Student: The target is an archaeal UspA domain-containing protein: MWKNILVAFDGSDHAMWALDRAIEIGKKDQSKITVFYALKHNFKRVTPTIFPFFSQDEDPFSLDPATEARVYQSQKNMAARILKEAGKKLEESGLEYDLELIENVGPVDAAMELVKLREIDLLIVGARGVHGPIERLVLGSVTSGIVNKVCEANILIIRTACSA

The starting design is a 74-residue minibinder: MSYSKEDVIIIGFIFKNMTESEREEFKESYKDGKPELISIVEQLRKLLKSTSSEGIKEHLQQMIDAIEEYLEEN

Where do they meet?

Tutor: One part of the target's site is helical, including Thr67, Arg70, Ser74, Met78 and Glu85, with Asp13 nearby. The other is a mostly looped stretch bearing Phe51, Phe61 and Leu63. All structures and binding changes here are computed, with no confirmation by measurement.

Student: Each design is compared with the best so far, the reference. What do Phe13Met and His59Tyr do?

Tutor: Predicted affinity decreases. In the binder's first helix, Met13 keeps the old ring's contacts with target Ser74, Gln75 and Met78. In its fourth, Tyr59 adds target Asn77 to Met78. These contacts don't explain the loss.

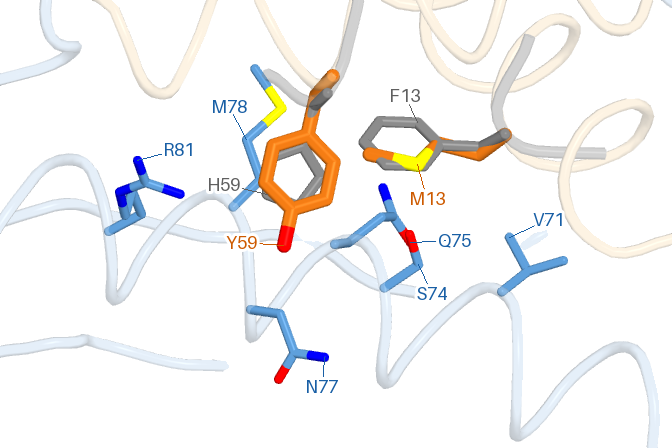
Phe13Met and His59Tyr near target Ser74, Gln75 and Met78, with old side chains gray, new ones orange and target residues blue. In every panel, a dashed line is a polar contact in that particular model; the text goes by what most predictions agree on, which may be fewer bonds.

Student: What about Ile9Leu with Glu54Leu?

Tutor: Predicted affinity decreases sharply, and the complex cannot be modelled reliably. Binder Ile9 has no stable target contact, while Glu54 hydrogen-bonds to target Glu85 through its backbone. Leucine could do that too, so the cause is unclear.

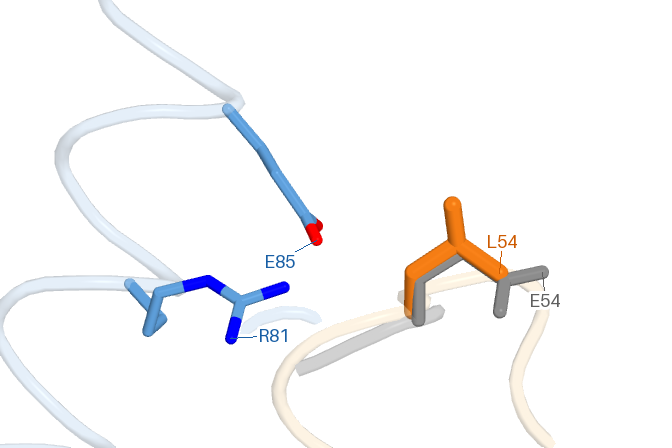
Glu54Leu beside target Arg81 and Glu85.

Student: And Asn17Glu with Ser29Lys?

Tutor: Predicted affinity increases, making this the reference. Binder Glu17 keeps asparagine's backbone hydrogen bond to target Arg70 and its contact with Val71, and adds a hydrogen bond to Ser74. A longer, acidic side chain plausibly suits this spot near an arginine. Binder position 29 only grazes the target either way, but neither mutation is tested alone.

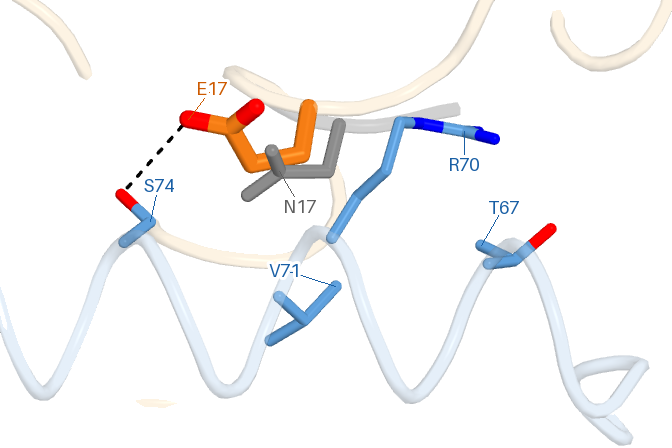
Asn17Glu among target Arg70, Val71 and Ser74.

Student: How do Glu17Asp, Glu54Arg and Glu58Phe fare?

Tutor: There is a large decrease in predicted affinity, with no dependable binding mode. The mutations shorten the binder's partner for target Ser74, reverse a charge near Glu85, and remove the acid that pairs with Arg81. Any could contribute.

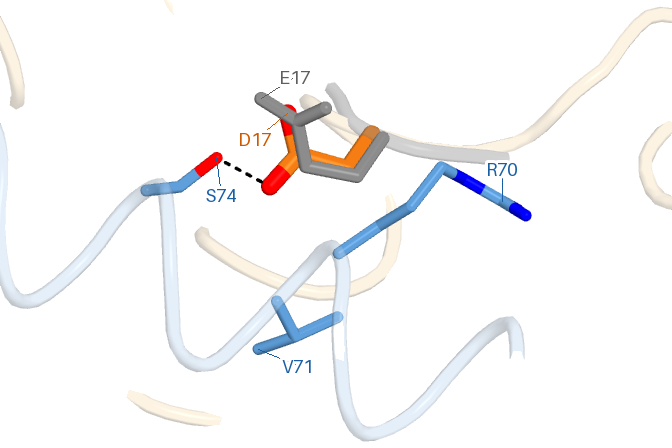
Glu17Asp beside target Arg70, Val71 and Ser74.

Student: What happens with Lys5Arg and Phe26Tyr?

Tutor: Predicted affinity is about the same, so the reference stays. Binder Arg5 hydrogen-bonds to the backbone of target Val130, which lysine only brushes. Tyr26, in the second helix, keeps target Phe61 and trades Phe54 for Phe51. Binder Lys16 loses its bond to target Ser74, so gains and losses may cancel.

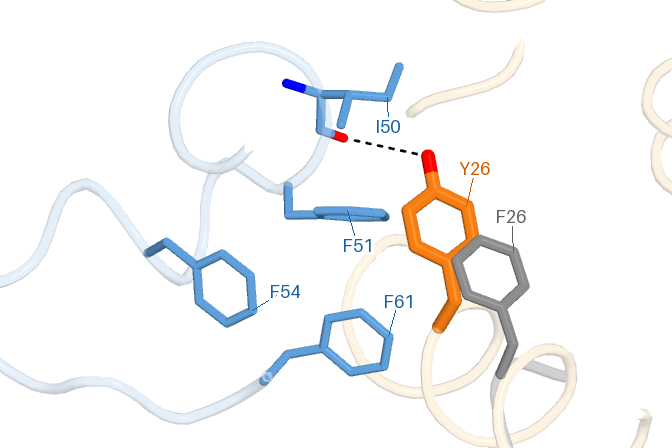
Phe26Tyr with target Phe51, Phe54 and Phe61.

Student: And Phe13Asp with Tyr30Phe?

Tutor: The pair decreases predicted affinity. Binder Asp13 hydrogen-bonds to target Ser74 and Gln75 but loses Met78, and those bonds may not repay the lost ring packing. In a binder loop, Phe30 keeps target Phe54 and exchanges Pro60 for Phe53.

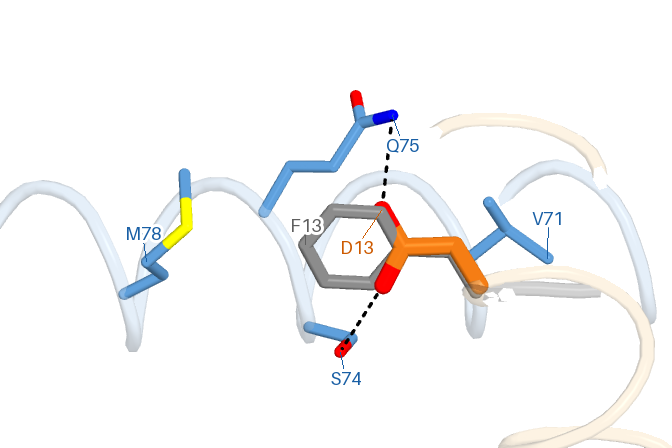
Phe13Asp near target Ser74, Gln75 and Met78.

Student: What of Glu17Phe and Glu36Asp?

Tutor: Predicted affinity decreases greatly, and the binder's placement becomes uncertain. A ring at binder position 17 cannot make glutamate's hydrogen bond to target Ser74, a possible cause. However, Glu36, which rests against target Phe53, is shortened too.

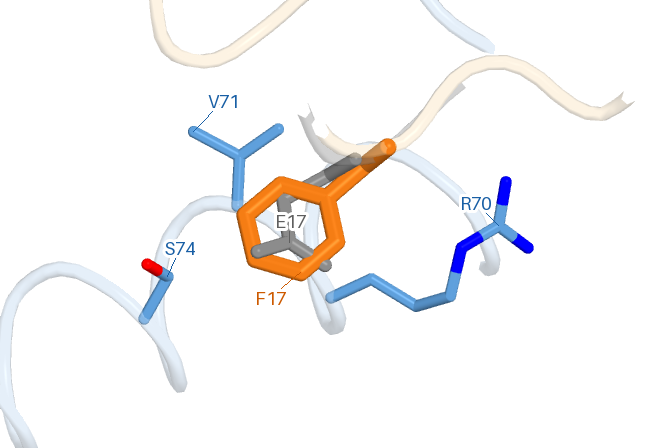
Glu17Phe beside target Arg70, Val71 and Ser74.

Student: How about Ile10Gln with Ile11Val?

Tutor: This design increases predicted affinity and becomes the reference. In the binder's first helix, Gln10 exchanges nonpolar contacts with target Phe43 and Val46 for a hydrogen bond to Gln75. The smaller Val11 moves from target Phe51 to Val46 and Phe61. The pair may let the binder settle better against the loop, since binder Lys29 also gains a hydrogen bond to target Ser62.

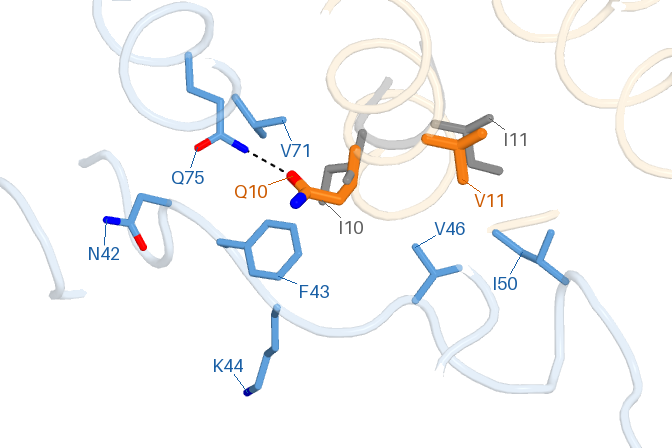
Ile10Gln and Ile11Val near target Phe43, Val46 and Gln75.

Student: And Ile40Leu with Lys49Arg?

Tutor: Predicted affinity hardly moves, and neither is kept. In the binder's third helix, Leu40 loses a faint contact with target Ile50 and Phe51, while position 49 has no lasting contact before or after. Little seems to be at stake.

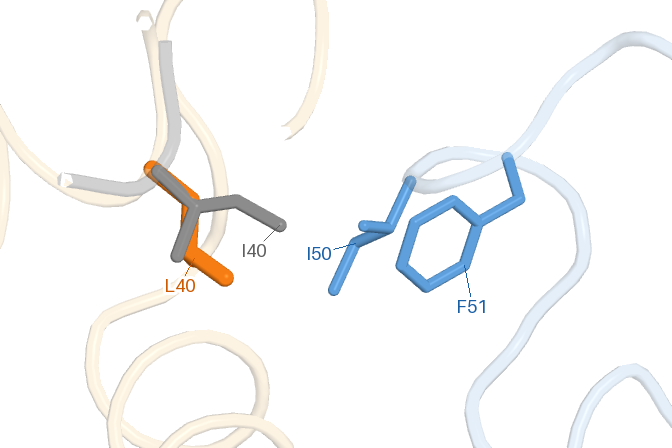
Ile40Leu near target Ile50 and Phe51.

Student: What do Ser2Asn and Glu22Met do?

Tutor: They decrease predicted affinity. Binder position 2 stays off the target. Met22, in the second helix, still touches target Leu63 and Thr67, but loses glutamate's hydrogen bonds to Thr67 and the Asp64 backbone. Those bonds apparently outweigh any repulsion from Asp64's negative charge.

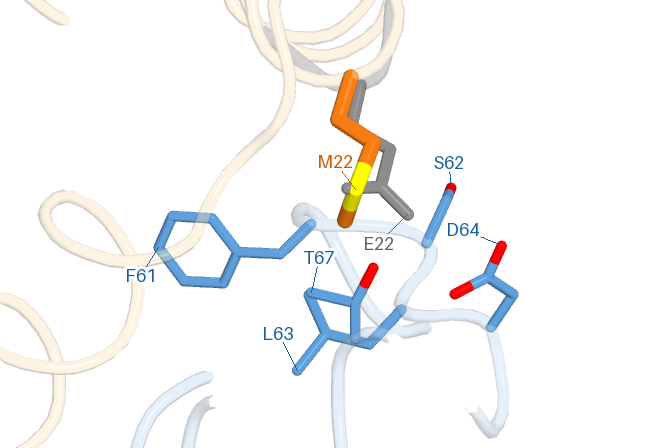
Glu22Met beside target Leu63, Asp64 and Thr67.

Student: What about Ser4Pro, Pro35Lys and Asn74Ser?

Tutor: Predicted affinity is essentially unchanged, so the reference holds. Binder Pro4 gains contact with target Thr49, while binder positions 35 and 74 remain outside the interface. Target Arg70 switches its salt bridge from binder Glu17 to Glu22, perhaps an even trade.

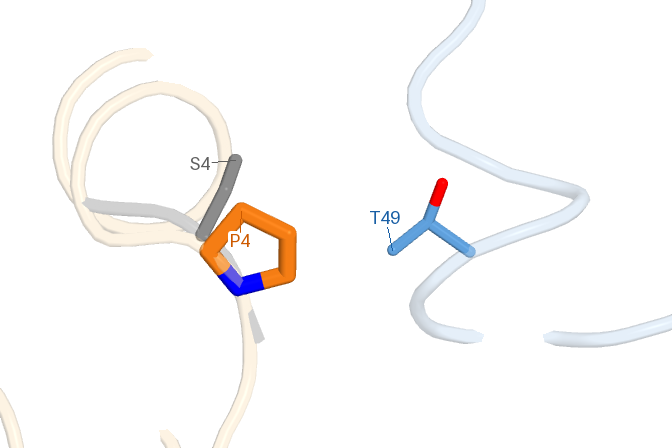
Ser4Pro next to target Thr49.

Student: And Gln10Asn with Glu17Asp?

Tutor: A steep decrease in predicted affinity follows. Both binder side chains keep their chemistry but lose a carbon. Asn10 loses the hydrogen bond to target Gln75. Asp17 bonds to target Ser74 but loses Arg70, including the salt bridge Glu17 makes in this reference. Reach probably matters, though the two effects cannot be separated.

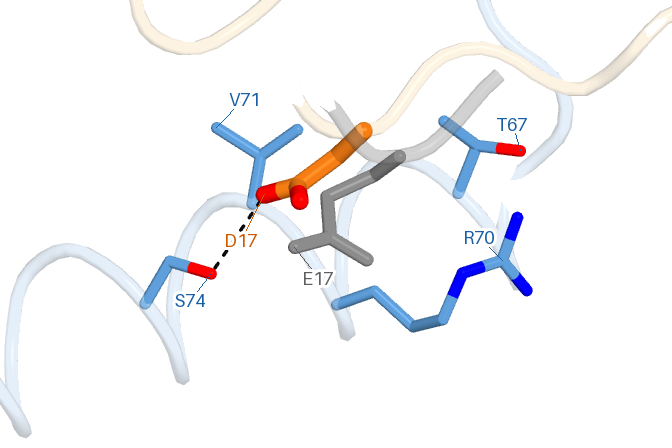
Glu17Asp among target Thr67, Arg70, Val71 and Ser74.

Student: How do Phe15Leu and Lys49Leu fare?

Tutor: Predicted affinity stays about level, and the reference stands. Binder Leu15 lies against target Phe61 as phenylalanine does, suggesting that nonpolar bulk suffices there. Binder position 49 still makes no stable contact.

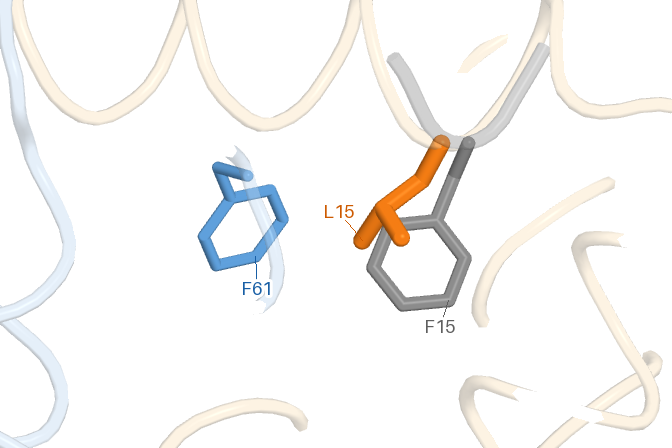
Phe15Leu beside target Phe61.

Student: What happens with Gly33Ala, Gly55Ala and His59Asn?

Tutor: Predicted affinity increases, giving a new reference. Binder Ala33 rests on target Phe51, which glycine only skims. Ala55 adds contact with target Arg81 and keeps the backbone bond to Glu85, while Asn59 retains Met78. The added methyl groups may fill small gaps and steady the binder's third and fourth helices, but the three mutations share the credit.

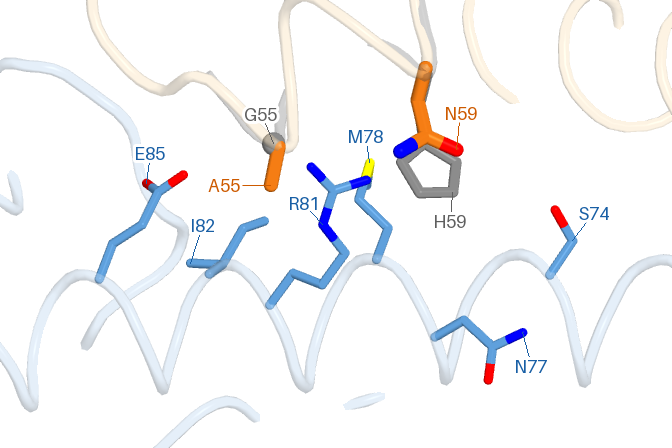
Gly55Ala and His59Asn near target Met78, Arg81 and Glu85.

Student: And Phe13Asn, Asp32Ile and Ser52Arg?

Tutor: Predicted affinity decreases by a wide margin. Binder Asn13 loses target Ser74 and Met78 and only brushes Val71 and Gln75. Binder Ile32 gains target Phe54, and Arg52 replaces a hydrogen bond to target Asp13 with a salt bridge. The missing ring is a plausible cause, since every design replacing it does worse, though always alongside other mutations.

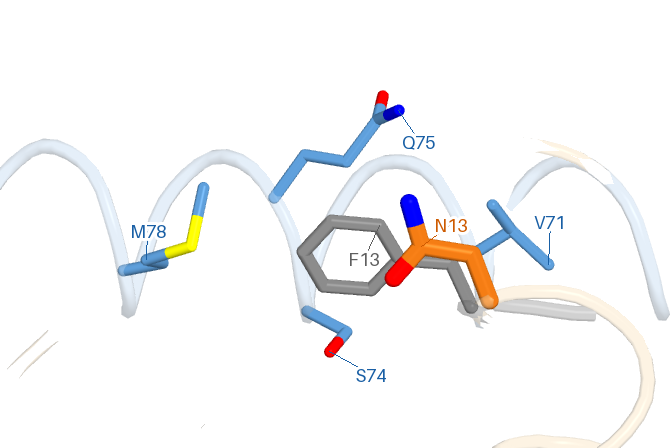
Phe13Asn near target Val71, Gln75 and Met78.

Student: What about Ser2Asn with Ser4Pro?

Tutor: There is no real change in predicted affinity, so neither is kept. Binder Pro4 again touches target Thr49, and Asn2 makes no steady contact. This supports blaming Glu22Met for the earlier loss with Ser2Asn.

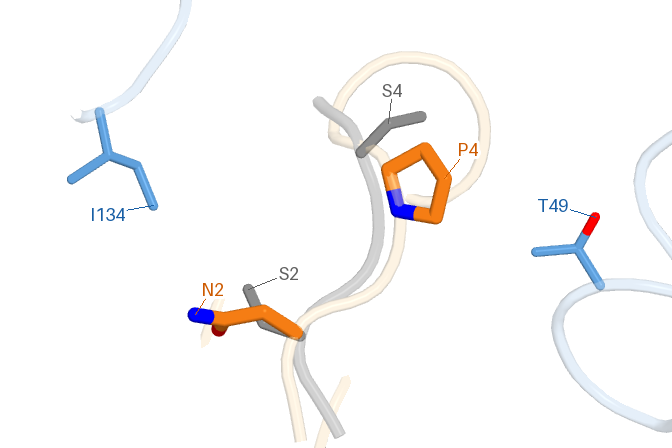
Ser4Pro and Ser2Asn with target Thr49 and Ile134.

Student: Which design is best overall?

Tutor: The one carrying Ile10Gln, Ile11Val, Asn17Glu, Ser29Lys, Gly33Ala, Gly55Ala and His59Asn. Its interface is modelled with confidence, and its predicted affinity is far above the starting design's.

Its sequence is: MSYSKEDVIQVGFIFKEMTESEREEFKEKYKDAKPELISIVEQLRKLLKSTSSEAIKENLQQMIDAIEEYLEEN

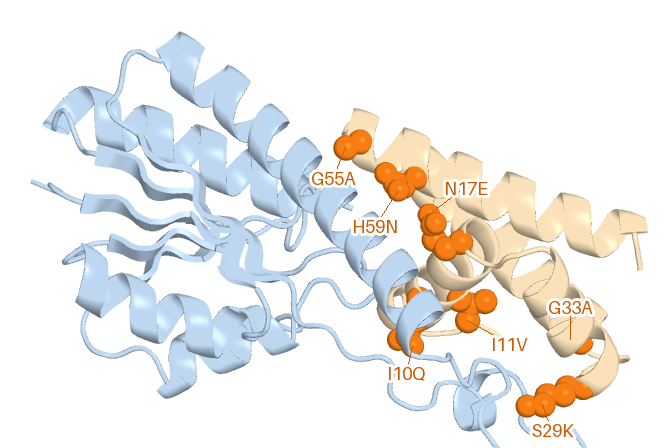
The final complex, with the target pale blue, the binder pale orange and side chains that differ from the start as orange spheres.

Student: So what does this target want from a binder?

Tutor: Along the target's helical face, the predictions favor phenylalanine at binder position 13, against Ser74, Gln75 and Met78, and glutamates at 17 and 22, reaching Ser74, Arg70 and Thr67. The binder's fourth helix offers backbone bonds to target Glu85 from positions 54 and 55, and Glu58 pairs with target Arg81.

Around target Phe61, the predictions favor nonpolar or aromatic side chains at binder positions 11, 14, 15 and 26. Alanines at 33 and 55 with Asn59 are favored as a set. So is Gln10 with Val11, although Gln10 touches target Phe43 rather than Gln75 in the final model.

The predictions argue against replacing binder Phe13, making position 17 shorter or aromatic, removing Glu22's hydrogen bonds, or disturbing Glu54 and Glu58, though these lessons come from combined mutations. Changes at peripheral binder positions such as 2, 4 and 49 offer little predicted gain.